The surface this nanobody covers is mostly helical, with an adjoining stretch of the target's N-terminal loop and a tryptophan near its C-terminus. The target is an antitoxin Xre/MbcA/ParS-like toxin-binding domain-containing protein.

Target sequence: MDILKLDTKTQSNLTLQLFKILENWHLEDIEQLKLLDLYGVIKPRHLCLYKNLYKLFDFDERLIKRTEIILGVSESLGTTFPINKEYGAIWLKRPVKKFKHKTPLELMLSGDTGMMRVWYFLDCTQGWKN

Starting nanobody: QVQLVETGGGLVQAGGSLRLSCAASGNLSGVLAMGWFRQAPGKQRELVAAIYLSGNLMYADSVKGRFTISRDNTKGSVYLQMNSLKPEDTAVYYCAAFYILDDGSIYTYWGRGTQVTVSS

This is the structural model for those sequences.
């Protein structure tokens, strides 16, 4: 029996935190579904049912990985832009020279590889503070 | 609360190997990642290796190819196999757990550390 498994209470807390982050980034529902790797699985008009926990996500390995990356990017943005959280959301939508003038959000929407590139660029260890 | 206990540190000659173990106990349901940090005298604490719940692995550049992180999900244990040790690997090694709290905030639990000394 795996004791490093997410329990139901933690899955609900993660769901609420995920949508708090995605809403703070000012993402459309389609963009949110793409980052969660659920585009084509959940219709955009039904996403609100998951945001209010009326329906529950099945946190399979794929969603867990996307969750880790989204939380990691959010924590690293908070460390990079500690005073005004809007700078993180703005940064996601501005072209970056090192990304060949693509935005970090464009990379993240392209899939796992792009999401990991953004996280590594921000220094993926920044969220391990206290 | 999570408690982390490191074992396996010690004195070893350059080129040698050590295996660190970290036992985690308490409420592990919020653990998203576990890993190893190290701190040498007069230096800042730095990441050595981490393993995320999904199985995603991260290593410091200075240890890639020499160190391997692994875990036993049934025991809540994390291991660091350190091969080809160099004097610059000398440090206190800390086990750490990346944890999501009930309010959605992130907290890091730290062990007390274990000394690794690599002699030339």
């Amino acid at each position: 029996m795996d004791i490093l498994k997410l329990d139901t209470k933690t899955q609900s807390n993660l769901t609420l935190q995920l949508f708090k982050i995605l809403e703070n980034w000012h993402l459309e529902d389609i963009e949110q579904l793409k980052l969660l790797d659920l585009y084509g699985v959940i219709k955009p008009r039904h996403l609100c049912l998951y945001k209010n926990l009326y329906k529950l996500f099945d946190f399979d390995e794929r969603l867990i990985k996307r969750t880790e990356i989204i939380l990691g990017v959010s924590e690293s943005l908070g460390t990079t832009f500690p005073i005004n959280k809007e700078y993180g959301a703005i940064w996601l939508k501005r072209p970056v020279k090192k990304f060949k003038h693509k935005t970090p959000l464009e990379l993240m929407l392209s899939g796992d590889t792009g999401m990991m590139r953004v996280w590594y660029f921000l220094d993926c260890t920044q969220g391990w503070k206290n | 609360q999570v408690q982390l206990v490191e074992t396996g540190g010690g004195l070893v000659q350059a080129g040698g190997s050590l295996r660190l173990s970290c036992a985690a106990s308490g409420n592990l349901s919020g653990v998203l990642a576990m890993g190893w940090f190290r701190q040498a005298p007069g230096k800042q604490r730095e990441l050595v290796a981490a393993i995320y719940l999904s199985g995603n692995l991260m290593y410091a550049d200075s240890v890639k190819g020499r160190f391997t992180i692994s875990r036993d999900n049934t025991k809540g244990s994390v291991y660091l196999q350190m091969n080809s040790l160099k004097p610059e690997d000398t440090a206190v090694y800390y086990c750490a757990a990346f944890y999501i709290l009930d309010d959605g905030s992130i907290y890091t639990y730290w062990g007390r550390g274990t000394q690794v000394t690599v002699s030339s």

Numbering runs sequentially along each chain and follows no antibody scheme. All the structures and binding effects here are computed predictions, not measurements.

At the start, the binder's CDR1 meets target D7, T10 and L14, and CDR2 lies against L4, L6, I64, K65 and E68. CDR3 reaches target K9, E75 and the C-terminus, while all three loops and the framework touch W128. Each design makes one or two swaps in the template, meaning the best design so far.

For A50I, the predicted effect on binding is strongly unfavorable. Binder A50, in CDR2, packs against target W128, and with isoleucine there the model finds no convincing way to dock the nanobody. The likely reason is space: a methyl group fits beside the indole ring where a larger, branched side chain would crowd it.

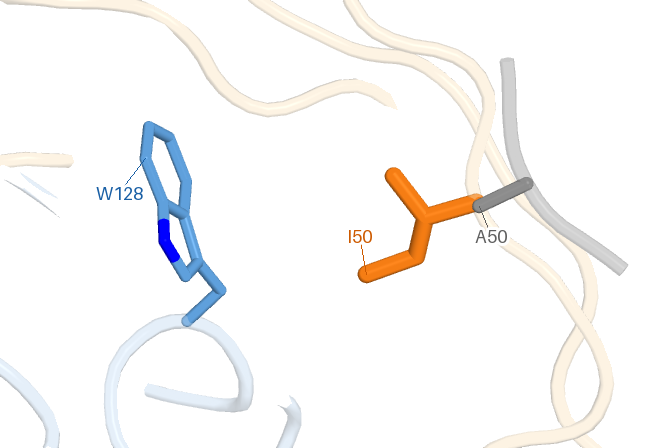
A50I beside target W128, with the old side chain in gray, the new one in orange and the target in blue, as in all the close-ups. Throughout, dashed lines are the polar contacts of just the one model drawn; the text counts only contacts that most of the models share.

If the binder takes I106R, its complex with the target is predicted to form less readily. This CDR3 isoleucine rests against target E75. Arginine keeps that contact and adds a salt bridge to E75 and a hydrogen bond to the G127 backbone. Elsewhere, binder L32 and I100 gain packing, but S29 loses its backbone hydrogen bond to target T10. The new contacts look attractive and don't readily explain the decline, so the template stays.

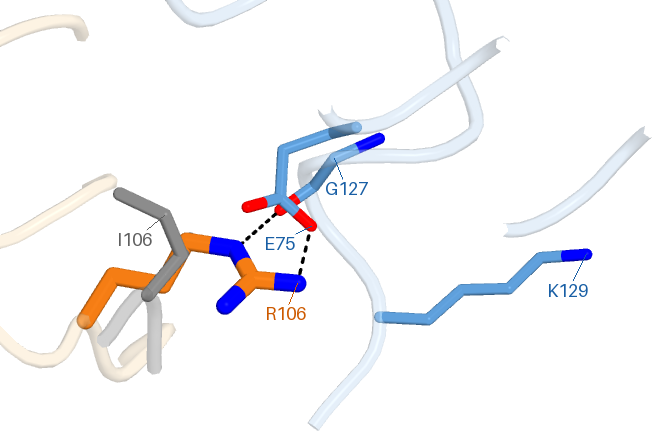
I106R with target E75, G127 and K129.

A quick look at A33Q with S54E: the pair seems to hurt predicted binding badly. In the template, CDR1's A33 sits against target W128, while CDR2's S54 touches K65 and hydrogen bonds to E68 through both backbone and side chain. The variant has no reliable pose. Glutamine may crowd the tryptophan and glutamate may repel E68, but this design can't separate the two.

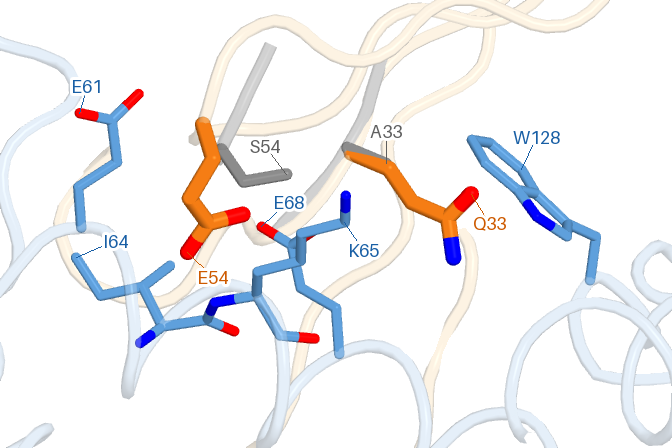
S54E and A33Q laid onto the earlier pose, with target E61, I64, K65, E68 and W128.

With G35K and Y107S together, computed binding heads sharply downward. Binder G35, at the end of CDR1, only grazes target W128, whereas the lysine forms a salt bridge with E75 in a shifted pose. In CDR3, serine gives up the tyrosine's packing on target N130. Binder M58 and F98 find new contacts, but A33 and F37 come off W128 and S29 loses its hydrogen bond to D7. I'd infer that the salt bridge is poor compensation, though neither swap is tested alone.

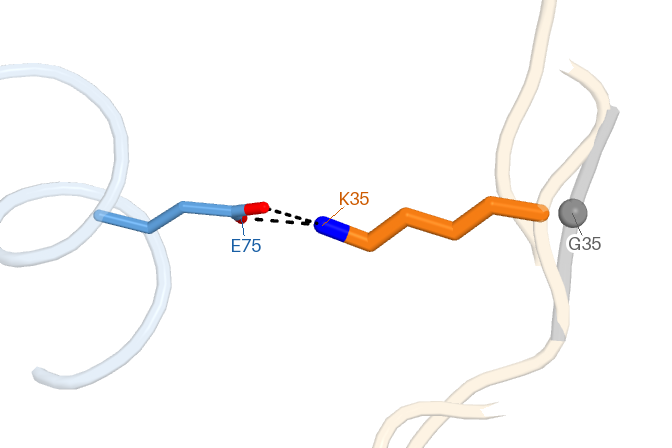
G35K and target E75, with the old binder laid onto the new pose.

As for S29L with I106Y, this design is predicted to bind much more loosely than the template. CDR1's S29 hydrogen bonds to target D7 and, through its backbone, to T10. Leucine has no hydroxyl and only brushes that region. Tyrosine at 106 likewise trades steady packing on target E75 for glancing contact with Q17, L71 and E75. Binder M58 picks up target M116, but both swapped positions lose their hold, and either could be responsible.

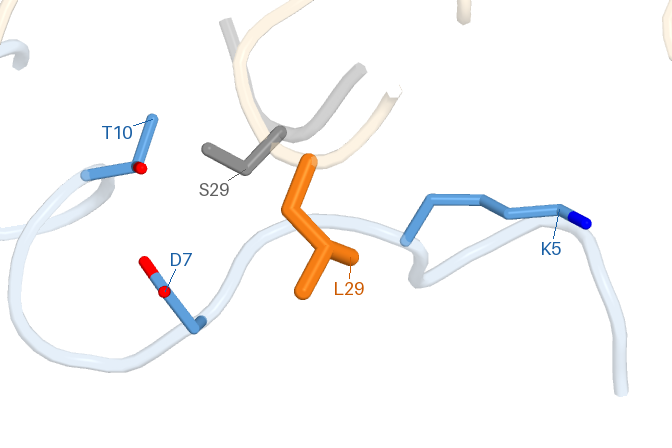
S29L with target K5, D7 and T10.

L53F comes out as strongly unfavorable for predicted binding. This CDR2 leucine nestles among target L4, L6 and I64, with its backbone hydrogen bonded to E68. Phenylalanine is also hydrophobic, yet it yields no trustworthy complex. The patch probably cares about shape, and a rigid, flat ring is an imperfect stand-in for leucine.

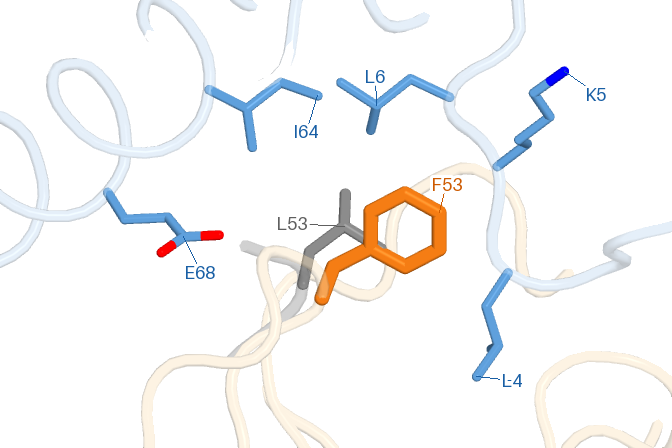
L53F laid onto the earlier pose, with target L4, K5, L6, I64 and E68.

With Y52N, the complex is expected to form far less readily. Binder Y52, in CDR2, packs against target E68, W119 and W128 and also hydrogen bonds to W128. With asparagine, the model can't settle on a pose. A short amide can still make hydrogen bonds, but presumably lacks the reach and broad surface to link those residues.

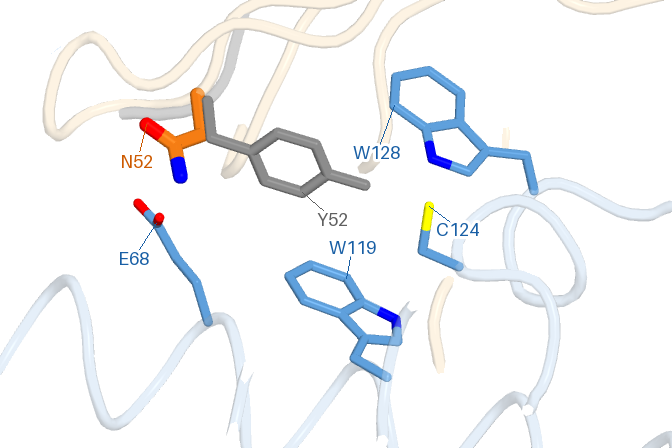
Y52N laid onto the earlier pose, with target E68, W119, C124 and W128.

G30T with A97N seems to do heavy damage to modelled binding. CDR1's G30 has only slight contact with target T10, as does CDR3's A97 with W128, yet the variant has no dependable pose. Those contacts explain little. Glycine may allow a backbone bend that threonine resists, or asparagine may disturb the base of CDR3.

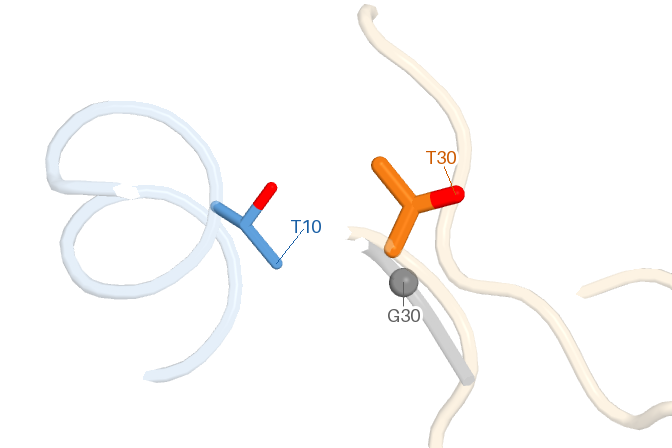
G30T beside target T10.

For F98R, the direction of predicted binding is upward. The CDR3 phenylalanine packs on target G127 and W128. Arginine keeps both contacts, and adds a salt bridge to E75 and a hydrogen bond to the G127 backbone. Its long stem probably serves for packing while its charged tip reaches the polar partners.

Around it, binder I106 moves from target E75 to L71, S54 gains I64 and framework R71 gains L4, while Y107 and T108 lose their steady contacts with N130. Arginine at 106 reaches the same polar partners without benefit, so where the charge comes from appears to matter. F98R joins the template.

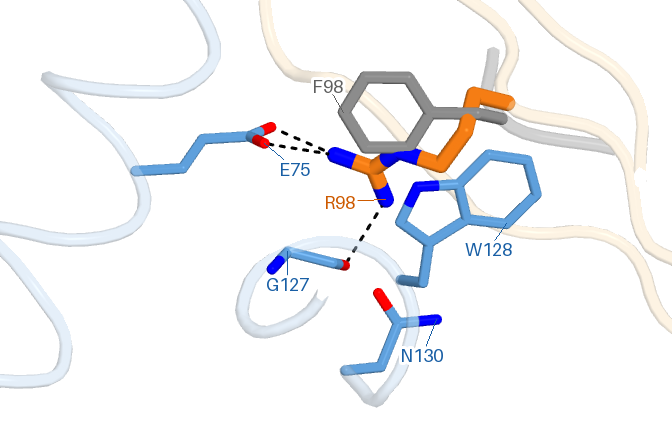
F98R with target E75, G127, W128 and N130.

On D103T, the prediction is that it binds about as well as the template. Neither aspartate nor threonine makes lasting contact with the target from this CDR3 position, which fits the negligible effect of removing the charge. The template keeps D103.

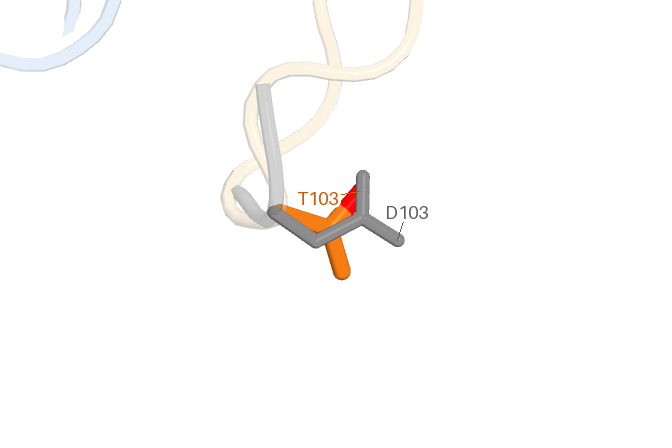
D103T, with no target residue near enough to draw.

The computed effect of L32V on binding is strongly unfavorable. CDR1's L32 packs against target L14, but the shorter valine loses that contact and only skims E68. Binder T108 also stops packing on W128. Leucine's extra reach may help seat the loop, even though the swap looks conservative on paper.

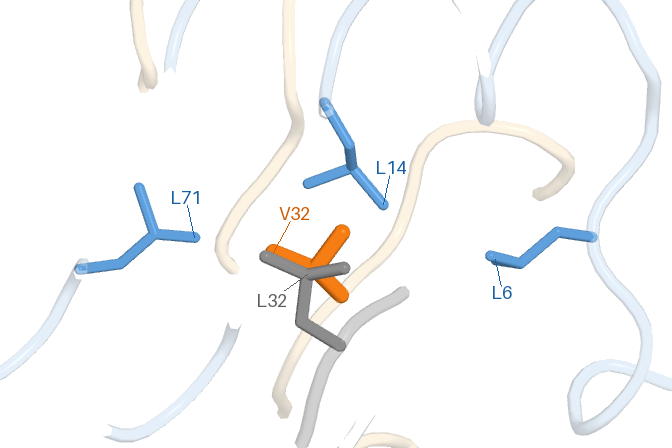
L32V with target L6, L14 and L71.

If S54R goes in, the complex is predicted to form much less readily. The CDR2 serine now lies against target I64 and K65 and still hydrogen bonds to E68. Arginine might look like a good partner for that glutamate, but no credible pose emerges. The site probably needs something small, and a positive charge would also sit near target K65.

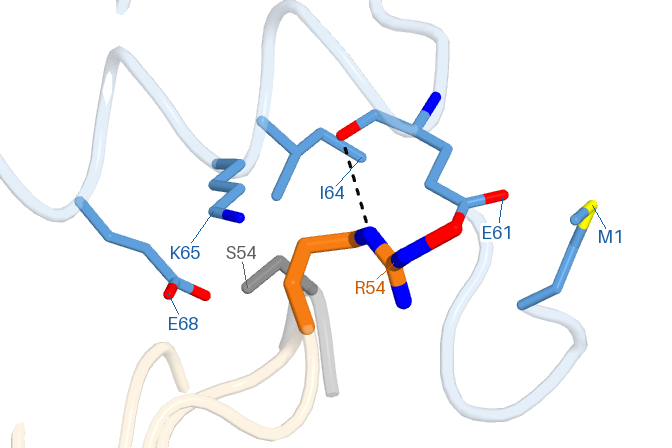
S54R with target M1, E61, I64, K65 and E68.

L53Y seems to hurt predicted binding a great deal. Tyrosine retains the leucine's contacts with target L4, L6, I64 and E68, and adds a hydrogen bond to the L6 backbone. Binder M58 gains target M116 and Y120, while R71 loses L4. These contacts don't account for so large a drop. Taken with L53F, though, the result suggests that aromatic rings fit this CDR2 position poorly.

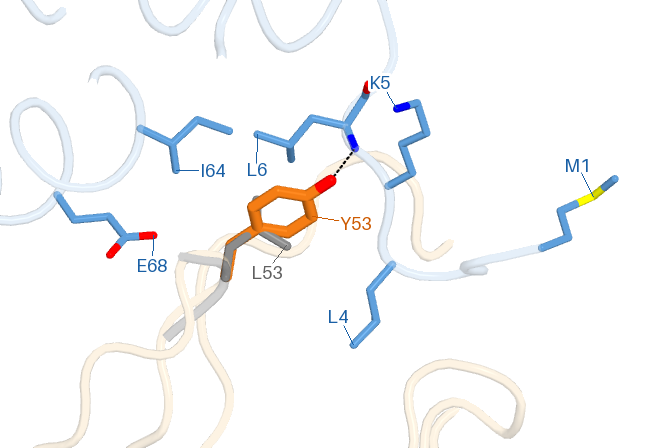
L53Y with target M1, L4, K5, L6, I64 and E68.

With I100V, computed binding moves upward. In the current template, this CDR3 isoleucine packs on target N13 and L14, whereas valine packs on T10 and L14. Binder L32 loses L14, but new backbone-to-backbone hydrogen bonds join binder S29 to target D7 and framework N73 to target L4. Trimming one carbon plausibly lets the target's N-terminal segment settle closer. I100V is carried forward alongside F98R.

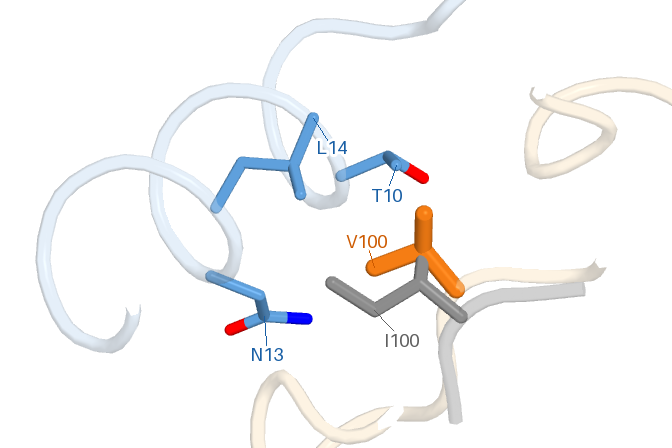
I100V with target T10, N13 and L14.

Turning to S54H with Y107Q, the design is predicted to bind far more loosely. Histidine keeps contact with target K65 and a side-chain hydrogen bond to E68, but loses the serine's packing on I64 and its backbone bond to E68. In CDR3, Y107 is only just touching target N130, and glutamine has no regular partner. The newly gained backbone bonds from binder S29 and N73 disappear, as does L28's packing on target L4. Crowding at 54 would agree with S54R, although Y107Q may contribute.

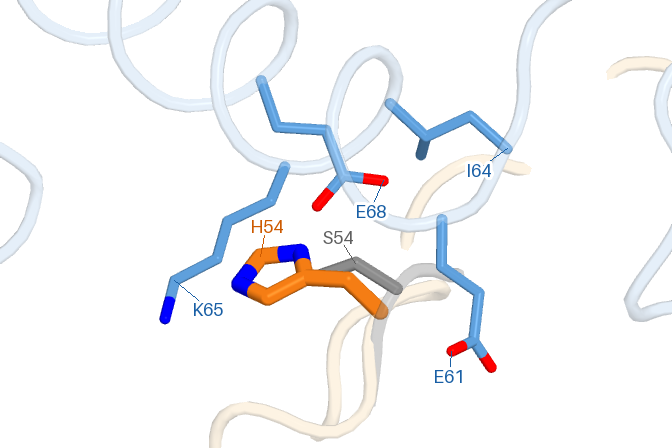
S54H with target E61, I64, K65 and E68.

M58W with I106L has a favorable predicted effect on binding. CDR2's methionine packs on target W119 and C124, while tryptophan covers Y120, C124 and T125. In CDR3, I106 by now only grazes target L14, L71 and E75, whereas leucine packs steadily on L71 and E75. Framework L47 gains target W128 and T74 gains M1, though T108 loses its packing on W128. A broader ring and a differently branched side chain may each fill space better, but the credit can't be divided. Both swaps enter the template.

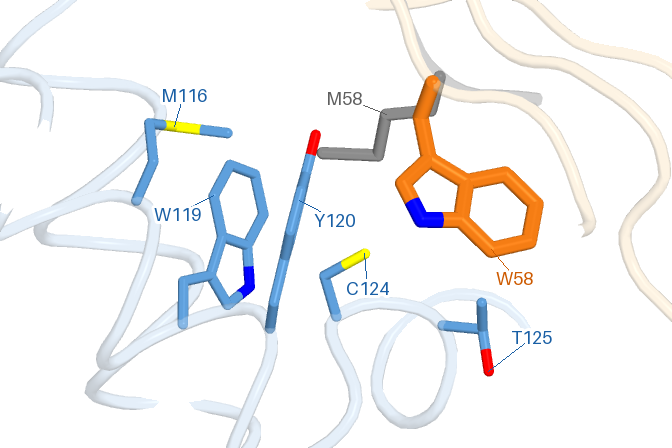
M58W with target M116, W119, Y120, C124 and T125.

For V31D, predicted binding goes steeply downward. CDR1's valine packs on target L4, while aspartate makes no sustained contact and the pose shifts. Binder L28 comes off target I3 and L4, and S29 loses its backbone bond to D7. Binder Y107 and T108 regain contact with target N130, apparently to little avail. A charge is probably unwelcome in this hydrophobic cluster, and the template keeps V31.

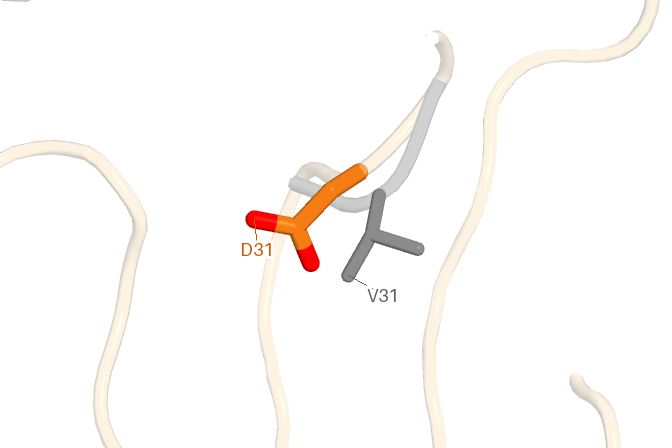
V31D with the old binder laid onto the new pose and no target residue near enough to draw.

The best design overall carries M58W, F98R, I100V and I106L. It is predicted to bind far better than the starting nanobody, and its interface is modelled with confidence.

Final nanobody: QVQLVETGGGLVQAGGSLRLSCAASGNLSGVLAMGWFRQAPGKQRELVAAIYLSGNLWYADSVKGRFTISRDNTKGSVYLQMNSLKPEDTAVYYCAARYVLDDGSLYTYWGRGTQVTVSS

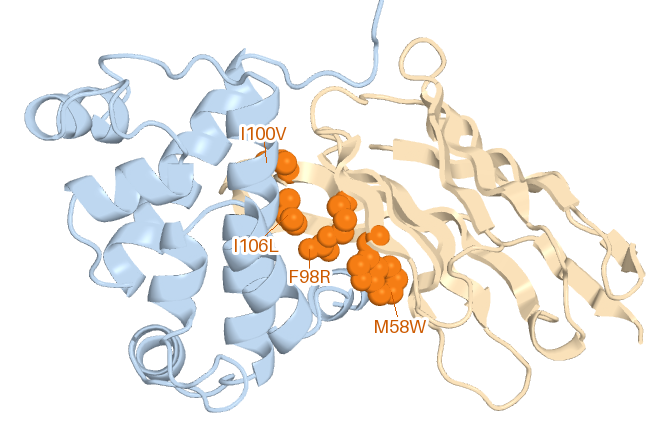
The whole final complex, with the target in pale blue, the binder in pale orange and the side chains that differ from the start as orange spheres.

So what does this target want? The predictions favor a close fit around target W128, with binder A50 staying small and Y52 supplying a ring and a hydrogen bond, supported by A33, F37, L47 and A96. Target E75 and the G127 backbone are best served by arginine at binder 98. Tryptophan at 58 and leucine at 106 are favored as a pair, covering target Y120, C124 and T125 on one side and L71 and E75 on the other.

Around the target's N-terminal segment and E68, the predictions favor modest side chains: hydrophobic V31, L32 and L53, a small hydrogen-bonding serine at 54, and valine at 100. The best design also keeps the hydrogen bonds from binder S29 and N73 to that segment.

The swaps to avoid, on these predictions, are added bulk at 50 or 54, aromatic rings at 53, shortening to valine at 32 or asparagine at 52, and aspartate at 31. An extra salt bridge or hydrogen bond is not enough by itself, and seems to pay only when the surrounding fit suits it.